# Antibody mutations against an excisionase-family protein

The target is an excisionase-family DNA-binding domain protein from Actinomycetes. An antibody Fv meets it at a short loop and the neighbouring helical surface.

Target: MTIAHPNTAQRPGDPRAAAPRQAERLMTPGQVAALFNVNPKTVTRWAGAGLLGSVRTPGGHRRFRASEVFALLNQNTTQ

Starting Fv: VH: QVQLVQSGAEVKKPGASVKVSCKAFGYTSIHDAIHWVRQAPGQGLEWVGWISLLEGYPNYAQKFQGRVTMTRDTSISTAYMELSRLRSDDTAVYYCARKRRGNPYLDIWGQGTMVTVSS VL: DIQMTQSPSSVSASVGDRVTIACRASESVLELLNWYQQRPGKAPQLLIYAASRLQSGVPSRFSGSGSGTDFTLTINSLQPEDFATYYCQQALDFPSTFGGGTKLEIK

All structures and binding changes here are computed, not measured. Numbering runs sequentially along each chain.

## Heavy p.Ser29Met

Heavy Ser29, in CDR-H1, has no lasting target contact. Does methionine favour or disfavour complex formation?

Result: Neither; predicted binding is about the same, and the parent sequence stays. Methionine also makes no steady contact, though heavy Trp50 now meets target Ala34.

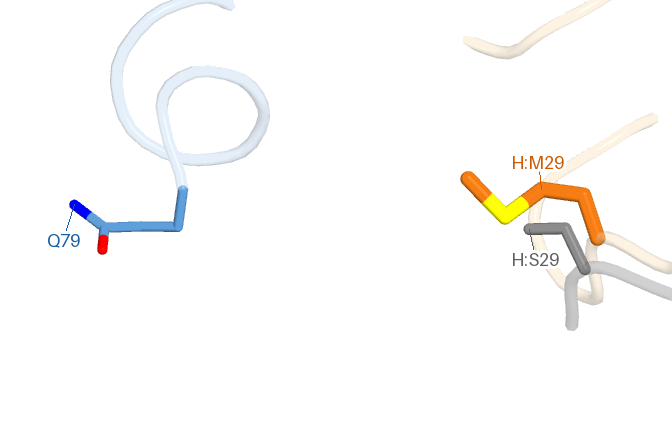
Heavy p.Ser29Met is shown with target Gln79, the old side chain gray, the new orange and the target blue. Throughout, dashed lines are the polar contacts of just the one model drawn; the text counts only contacts that most of the models share.

## Heavy p.Ser52Tyr and p.Asn103Ser, light p.Leu30Gly

Heavy Ser52 hydrogen-bonds to target Asn37's backbone, heavy Asn103 lacks steady contact, and light Leu30 rests against target Arg25. What effect is expected from these mutations?

Result: They are expected to diminish binding greatly and are dropped. No reliable pose emerges to explain why.

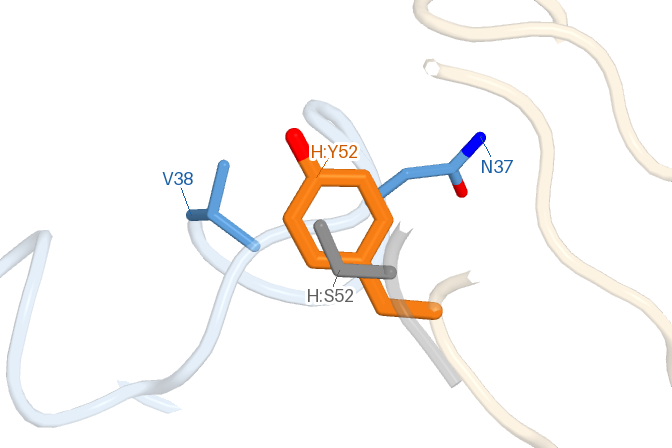
Heavy p.Ser52Tyr appears with target Asn37 and Val38.

## Heavy p.Ala33Phe

Heavy Ala33, in CDR-H1, sits against target Asn37. Would phenylalanine give a better binder?

Result: No, a far worse predicted binder, so alanine stays. The pose is uncertain, but the ring plausibly needs more room than the target loop allows.

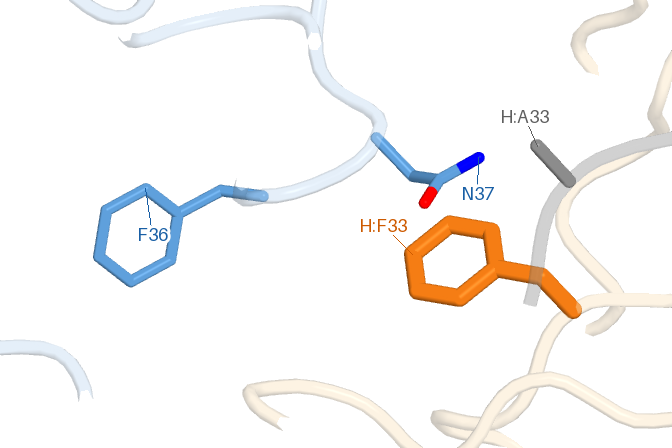
Heavy p.Ala33Phe appears with target Phe36 and Asn37.

## Heavy p.Tyr57Pro

Heavy Tyr57, in CDR-H2, lies against target Asn39. Where does the proline candidate land relative to the parent sequence?

Result: Below it in predicted binding, and it is dropped. Proline only grazes target Asn39. The shifted pose adds a salt bridge between light Glu31 and target Arg25, but heavy Glu55 loses target Val38, Asn39 and Thr42. Proline's rigid backbone may distort CDR-H2.

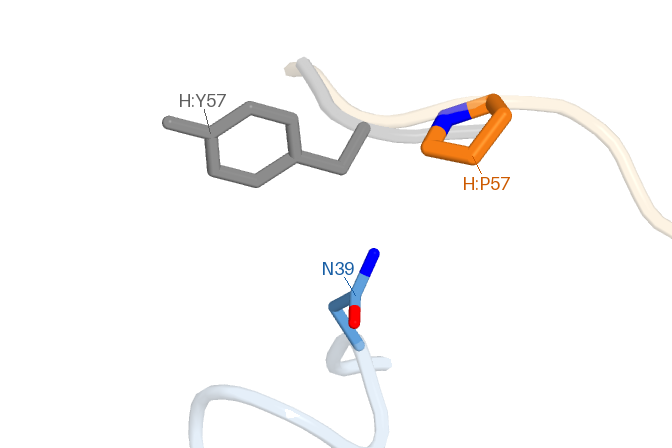
Heavy p.Tyr57Pro appears with target Asn39.

## Heavy p.Ala33Gly and p.Gly102Leu

Heavy Ala33 touches target Asn37, while heavy Gly102, in CDR-H3, shares a backbone hydrogen bond with target Leu35. Do these mutations favour complex formation?

Result: Formation is predicted to be disfavoured, and neither is kept. Leucine retains the bond and reaches target Phe36 and Leu73. However, the pose moves, heavy Gly33 scarcely meets target Asn37, and heavy Ser52 loses its bond there. These losses may outweigh the added packing.

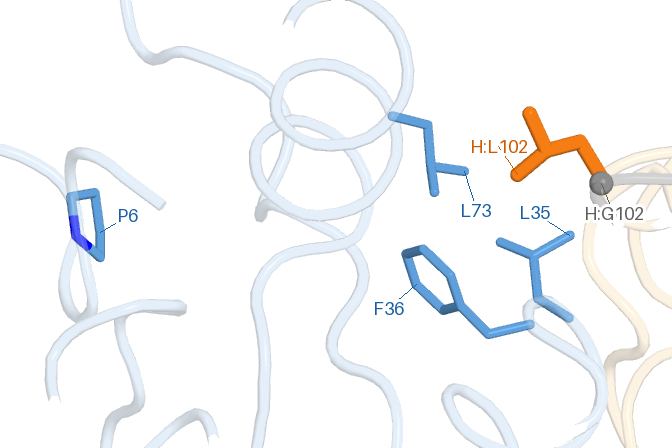
Heavy p.Gly102Leu appears with target Leu35, Phe36 and Leu73.

## Heavy p.Glu55His, p.Tyr57Ile and p.Arg101Leu

Heavy Glu55 hydrogen-bonds to target Asn39 and Thr42, heavy Tyr57 touches target Asn39, and heavy Arg101 contacts target Phe36, Leu73 and Asn76. What is the expected effect of replacing them?

Result: Binding is expected to fall sharply, so the parent sequence stays. Without a dependable pose, no single mutation can be blamed.

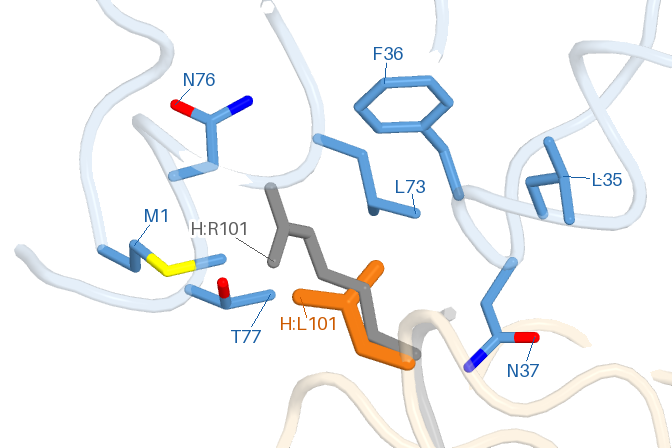
Heavy p.Arg101Leu appears with target Phe36, Leu73 and Asn76.

## Heavy p.His31Tyr and p.Asn103Arg, light p.Glu31Phe

Heavy His31's backbone hydrogen-bonds to target Asn37; heavy Asn103 and light Glu31 lack steady contacts. Would this candidate bind better?

Result: No, it is predicted to be roughly equivalent and is not kept. Tyrosine preserves the bond, which needs no particular side chain. In a shifted pose, heavy Arg103 brushes target Gln79, light Phe31 meets target Gln22, and heavy Arg101 bonds to target Phe36's backbone, without evident net benefit.

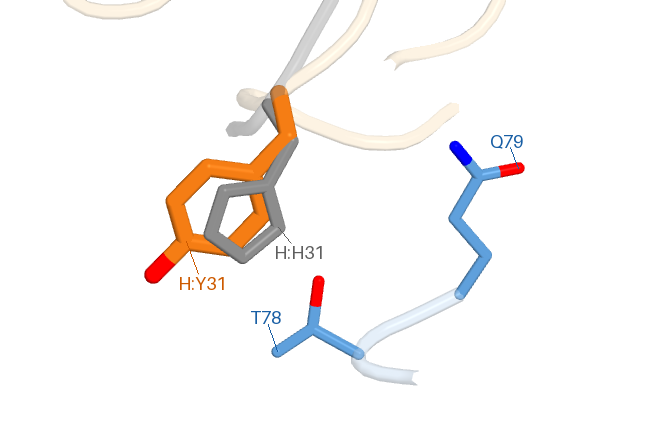
Heavy p.His31Tyr appears with target Thr78 and Gln79.

## Heavy p.Asn103His, light p.Leu30Gln

Heavy Asn103 has no steady target partner, and light Leu30, in CDR-L1, leans on target Arg25. Where does this candidate land against the parent sequence?

Result: Above it in predicted binding, and both mutations carry forward. Glutamine keeps the packing and adds a hydrogen bond to target Arg25, while histidine remains unengaged. That bond may help, but the pose also shifts and neither mutation is tested alone.

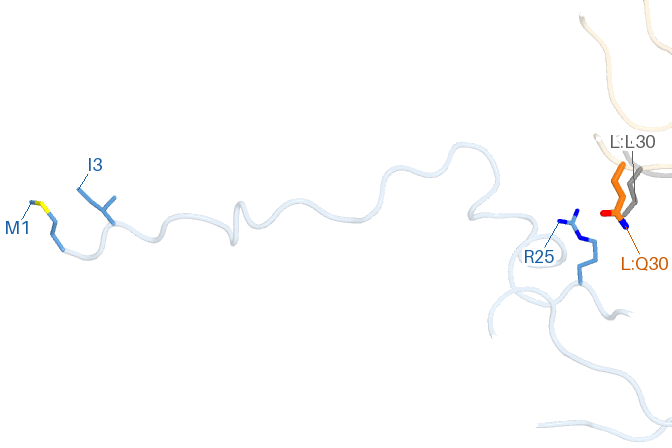
Light p.Leu30Gln appears with target Met1, Ile3 and Arg25.

## Heavy p.Ser52Arg and p.Arg100Leu, light p.Asp93Asn

Heavy Ser52 bonds to target Asn37, which heavy Arg100 only grazes; light Asp93 brushes target Gln31. Is complex formation favoured by these mutations?

Result: It is strongly disfavoured in the prediction, and none is kept. No trustworthy pose results. Both candidates enlarging heavy Ser52 fare badly, suggesting crowding, although each carries other mutations.

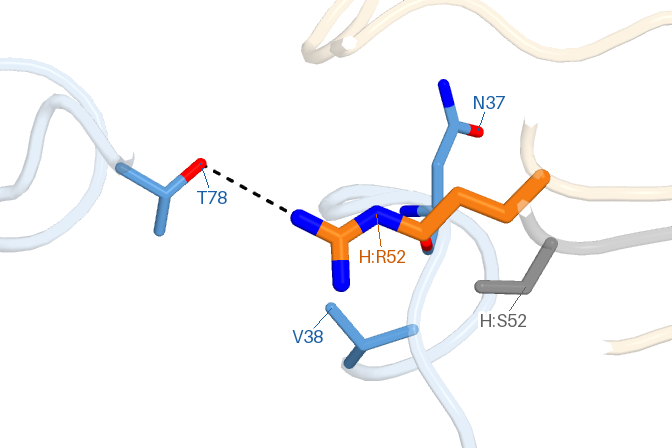
Heavy p.Ser52Arg appears with target Asn37 and Val38.

## Heavy p.Gly102Leu

Heavy Gly102 holds target Leu35 backbone to backbone. What is expected from leucine alone?

Result: It is expected to diminish binding, so glycine stays. Leucine keeps that bond and nestles against target Leu35, Phe36 and Leu73, but heavy Ser52 again loses target Asn37. Fitting the extra bulk into this parent sequence may strain the interface.

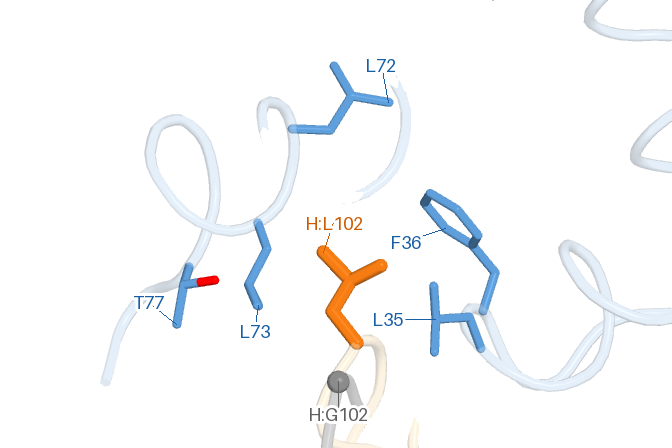
Heavy p.Gly102Leu appears with target Leu35, Phe36 and Leu73.

## Light p.Phe94Glu

Light Phe94, in CDR-L3, rests on target Ala34. Would glutamate give a better binder?

Result: Yes, a better predicted binder, which becomes the parent sequence. Glutamate hardly reaches target Ala34, but the pose adjusts and light Asp93 hydrogen-bonds to target Gln31. Removing the ring may let CDR-L3 settle more favourably.

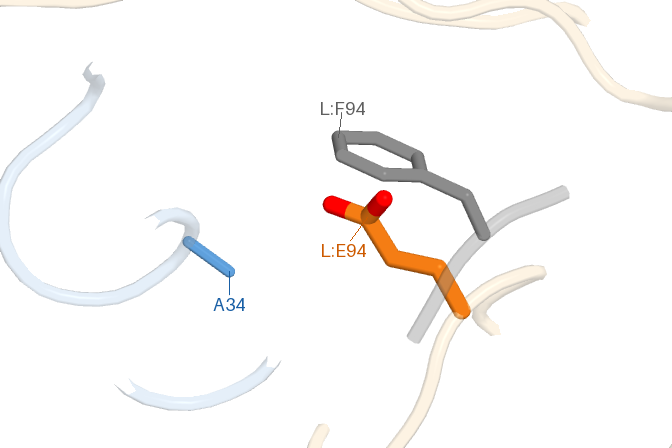
Light p.Phe94Glu appears with target Ala34.

## Heavy p.Gly102Leu and p.Tyr105Gly

Heavy Gly102 bonds to target Leu35, while heavy Tyr105, also in CDR-H3, has no lasting target contact. Where does this pair land relative to the parent sequence?

Result: Above it in modelled binding, and both carry forward. Leucine keeps the backbone bond and, in a shifted pose, meets target Phe36, Leu72 and Asn76. Heavy Lys99 gains packing with target Leu35, as does light Glu31 with target Phe70. Heavy Arg101 leaves target Leu73 and bonds through its backbone to target Asn76; heavy Ser52 loses its bond. Since leucine alone fares worse, glycine's flexibility, the inherited light Glu94, or both may help accommodate it.

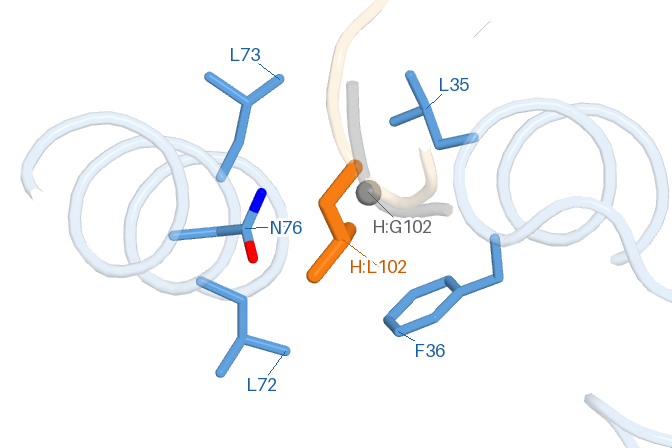
Heavy p.Gly102Leu appears with target Phe36, Leu72 and Asn76, the old binder overlaid on the new pose.

## Heavy p.His31Tyr and p.Pro58Thr, light p.Gln30Leu

Heavy His31 bonds to target Asn37, and heavy Pro58 lacks steady contact. Light Gln30 now touches target Arg25 and hydrogen-bonds to target Leu26's backbone. Do these mutations favour or disfavour complex formation?

Result: Formation is predicted to be favoured, and all are kept. Tyrosine retains the backbone bond, and threonine stays unengaged. The restored leucine lies against target Arg25, Met27 and Phe70. Light Glu31 gains a salt bridge with target Arg25, and heavy Arg101 bonds to target Phe36's backbone. The current pose may offer leucine more hydrophobic surface than the starting pose, though its contribution is not isolated.

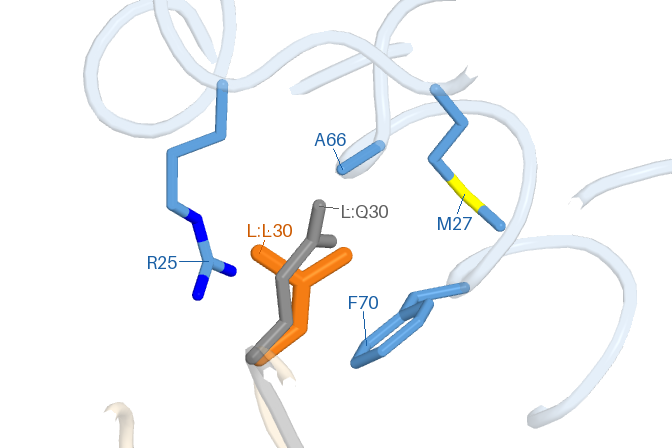
Light p.Gln30Leu appears with target Arg25, Met27 and Phe70, the old binder overlaid on the new pose.

## Heavy p.Arg101Glu and p.Leu102Arg, light p.Leu32His

Heavy Arg101 bonds to target Phe36 and Asn76; heavy Leu102 contacts both, plus target Leu35 and Leu72. Light Leu32 touches target Phe70. What effect on binding is expected?

Result: A large loss is expected, so the parent sequence stays. Glutamate only skims target Phe36 and Asn37. Arginine meets target Phe36 and Leu73 and bonds to target Leu72's backbone, but the bond to target Leu35 disappears. Histidine contacts target Leu35 and Phe70, while heavy Trp50 loses target Val38. Lost backbone bonds and charge on a hydrophobic patch may both contribute.

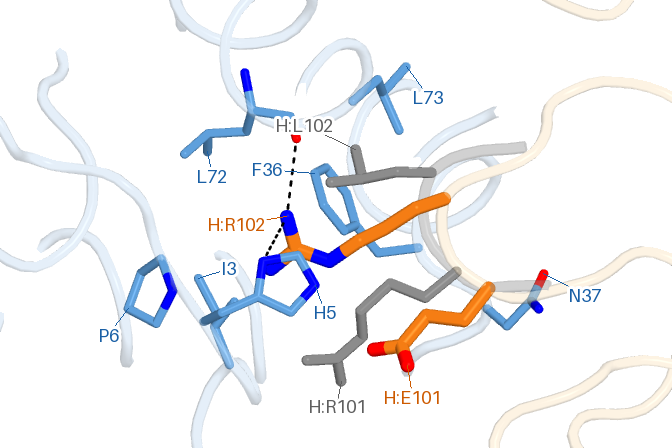
Heavy p.Leu102Arg and p.Arg101Glu appear with target Phe36, Asn37, Leu72 and Leu73.

## Light p.Arg53Ile and p.Leu92Asn

Light Arg53, in CDR-L2, hydrogen-bonds to target Asn74 and Thr77, and light Leu92 rests against target Gln31. Would replacing them give a better binder?

Result: No, predicted binding is about equal, and neither mutation is kept. Isoleucine only brushes target Leu73, Asn74 and Thr77, and asparagine grazes target Met27 and Gln31. The original contacts may therefore contribute little.

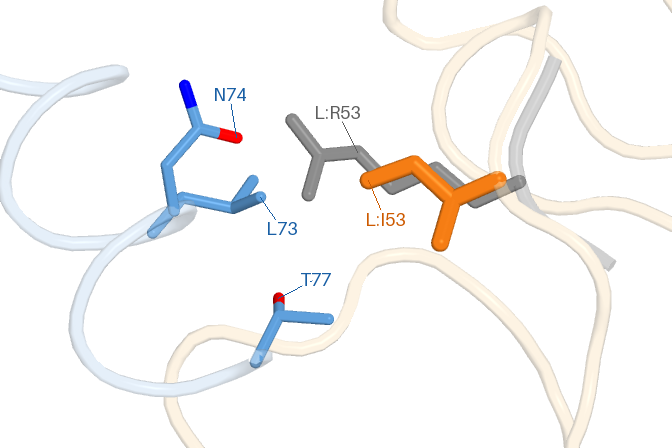
Light p.Arg53Ile appears with target Leu73, Asn74 and Thr77.

## What does this target want from a binder?

The best candidate carries heavy p.His31Tyr, p.Pro58Thr, p.Gly102Leu, p.Asn103His and p.Tyr105Gly with light p.Phe94Glu. It has a confidently modelled interface and is predicted to bind far better than the start.

Final Fv: VH: QVQLVQSGAEVKKPGASVKVSCKAFGYTSIYDAIHWVRQAPGQGLEWVGWISLLEGYTNYAQKFQGRVTMTRDTSISTAYMELSRLRSDDTAVYYCARKRRLHPGLDIWGQGTMVTVSS VL: DIQMTQSPSSVSASVGDRVTIACRASESVLELLNWYQQRPGKAPQLLIYAASRLQSGVPSRFSGSGSGTDFTLTINSLQPEDFATYYCQQALDEPSTFGGGTKLEIK

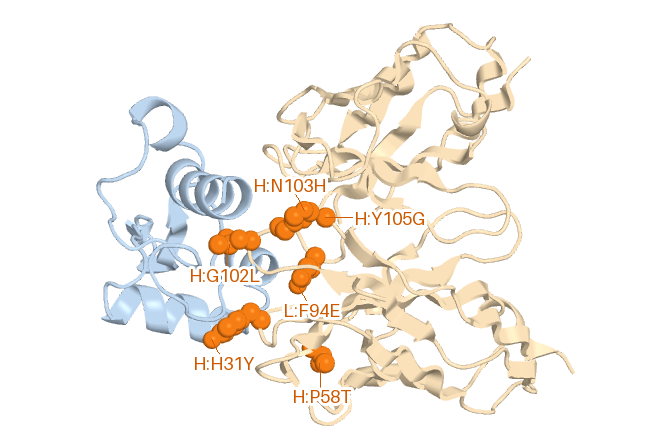
The final complex shows the target pale blue, the binder pale orange and side chains differing from the start as orange spheres.

The predictions favour a close, hydrogen-bonded fit around target Asn37 and its neighbours. This comes from the backbone at heavy position 31, small heavy Ala33, aromatic heavy Trp50 and Tyr57, and polar heavy Glu55, Lys99 and Arg101.

They also favour hydrophobic cover nearby: light Leu30 on target Met27 and Phe70, light Leu32 on target Phe70, and heavy Leu102 on target Leu35, Phe36 and Leu72. That last leucine is favoured only alongside heavy Gly105 and light Glu94. Light position 94 prefers glutamate to phenylalanine.

The predictions argue against bulk at heavy position 33 and proline at heavy position 57. Less certainly, because the mutations come in groups, they discourage enlarging heavy Ser52, replacing heavy Arg101 or putting charge at heavy position 102.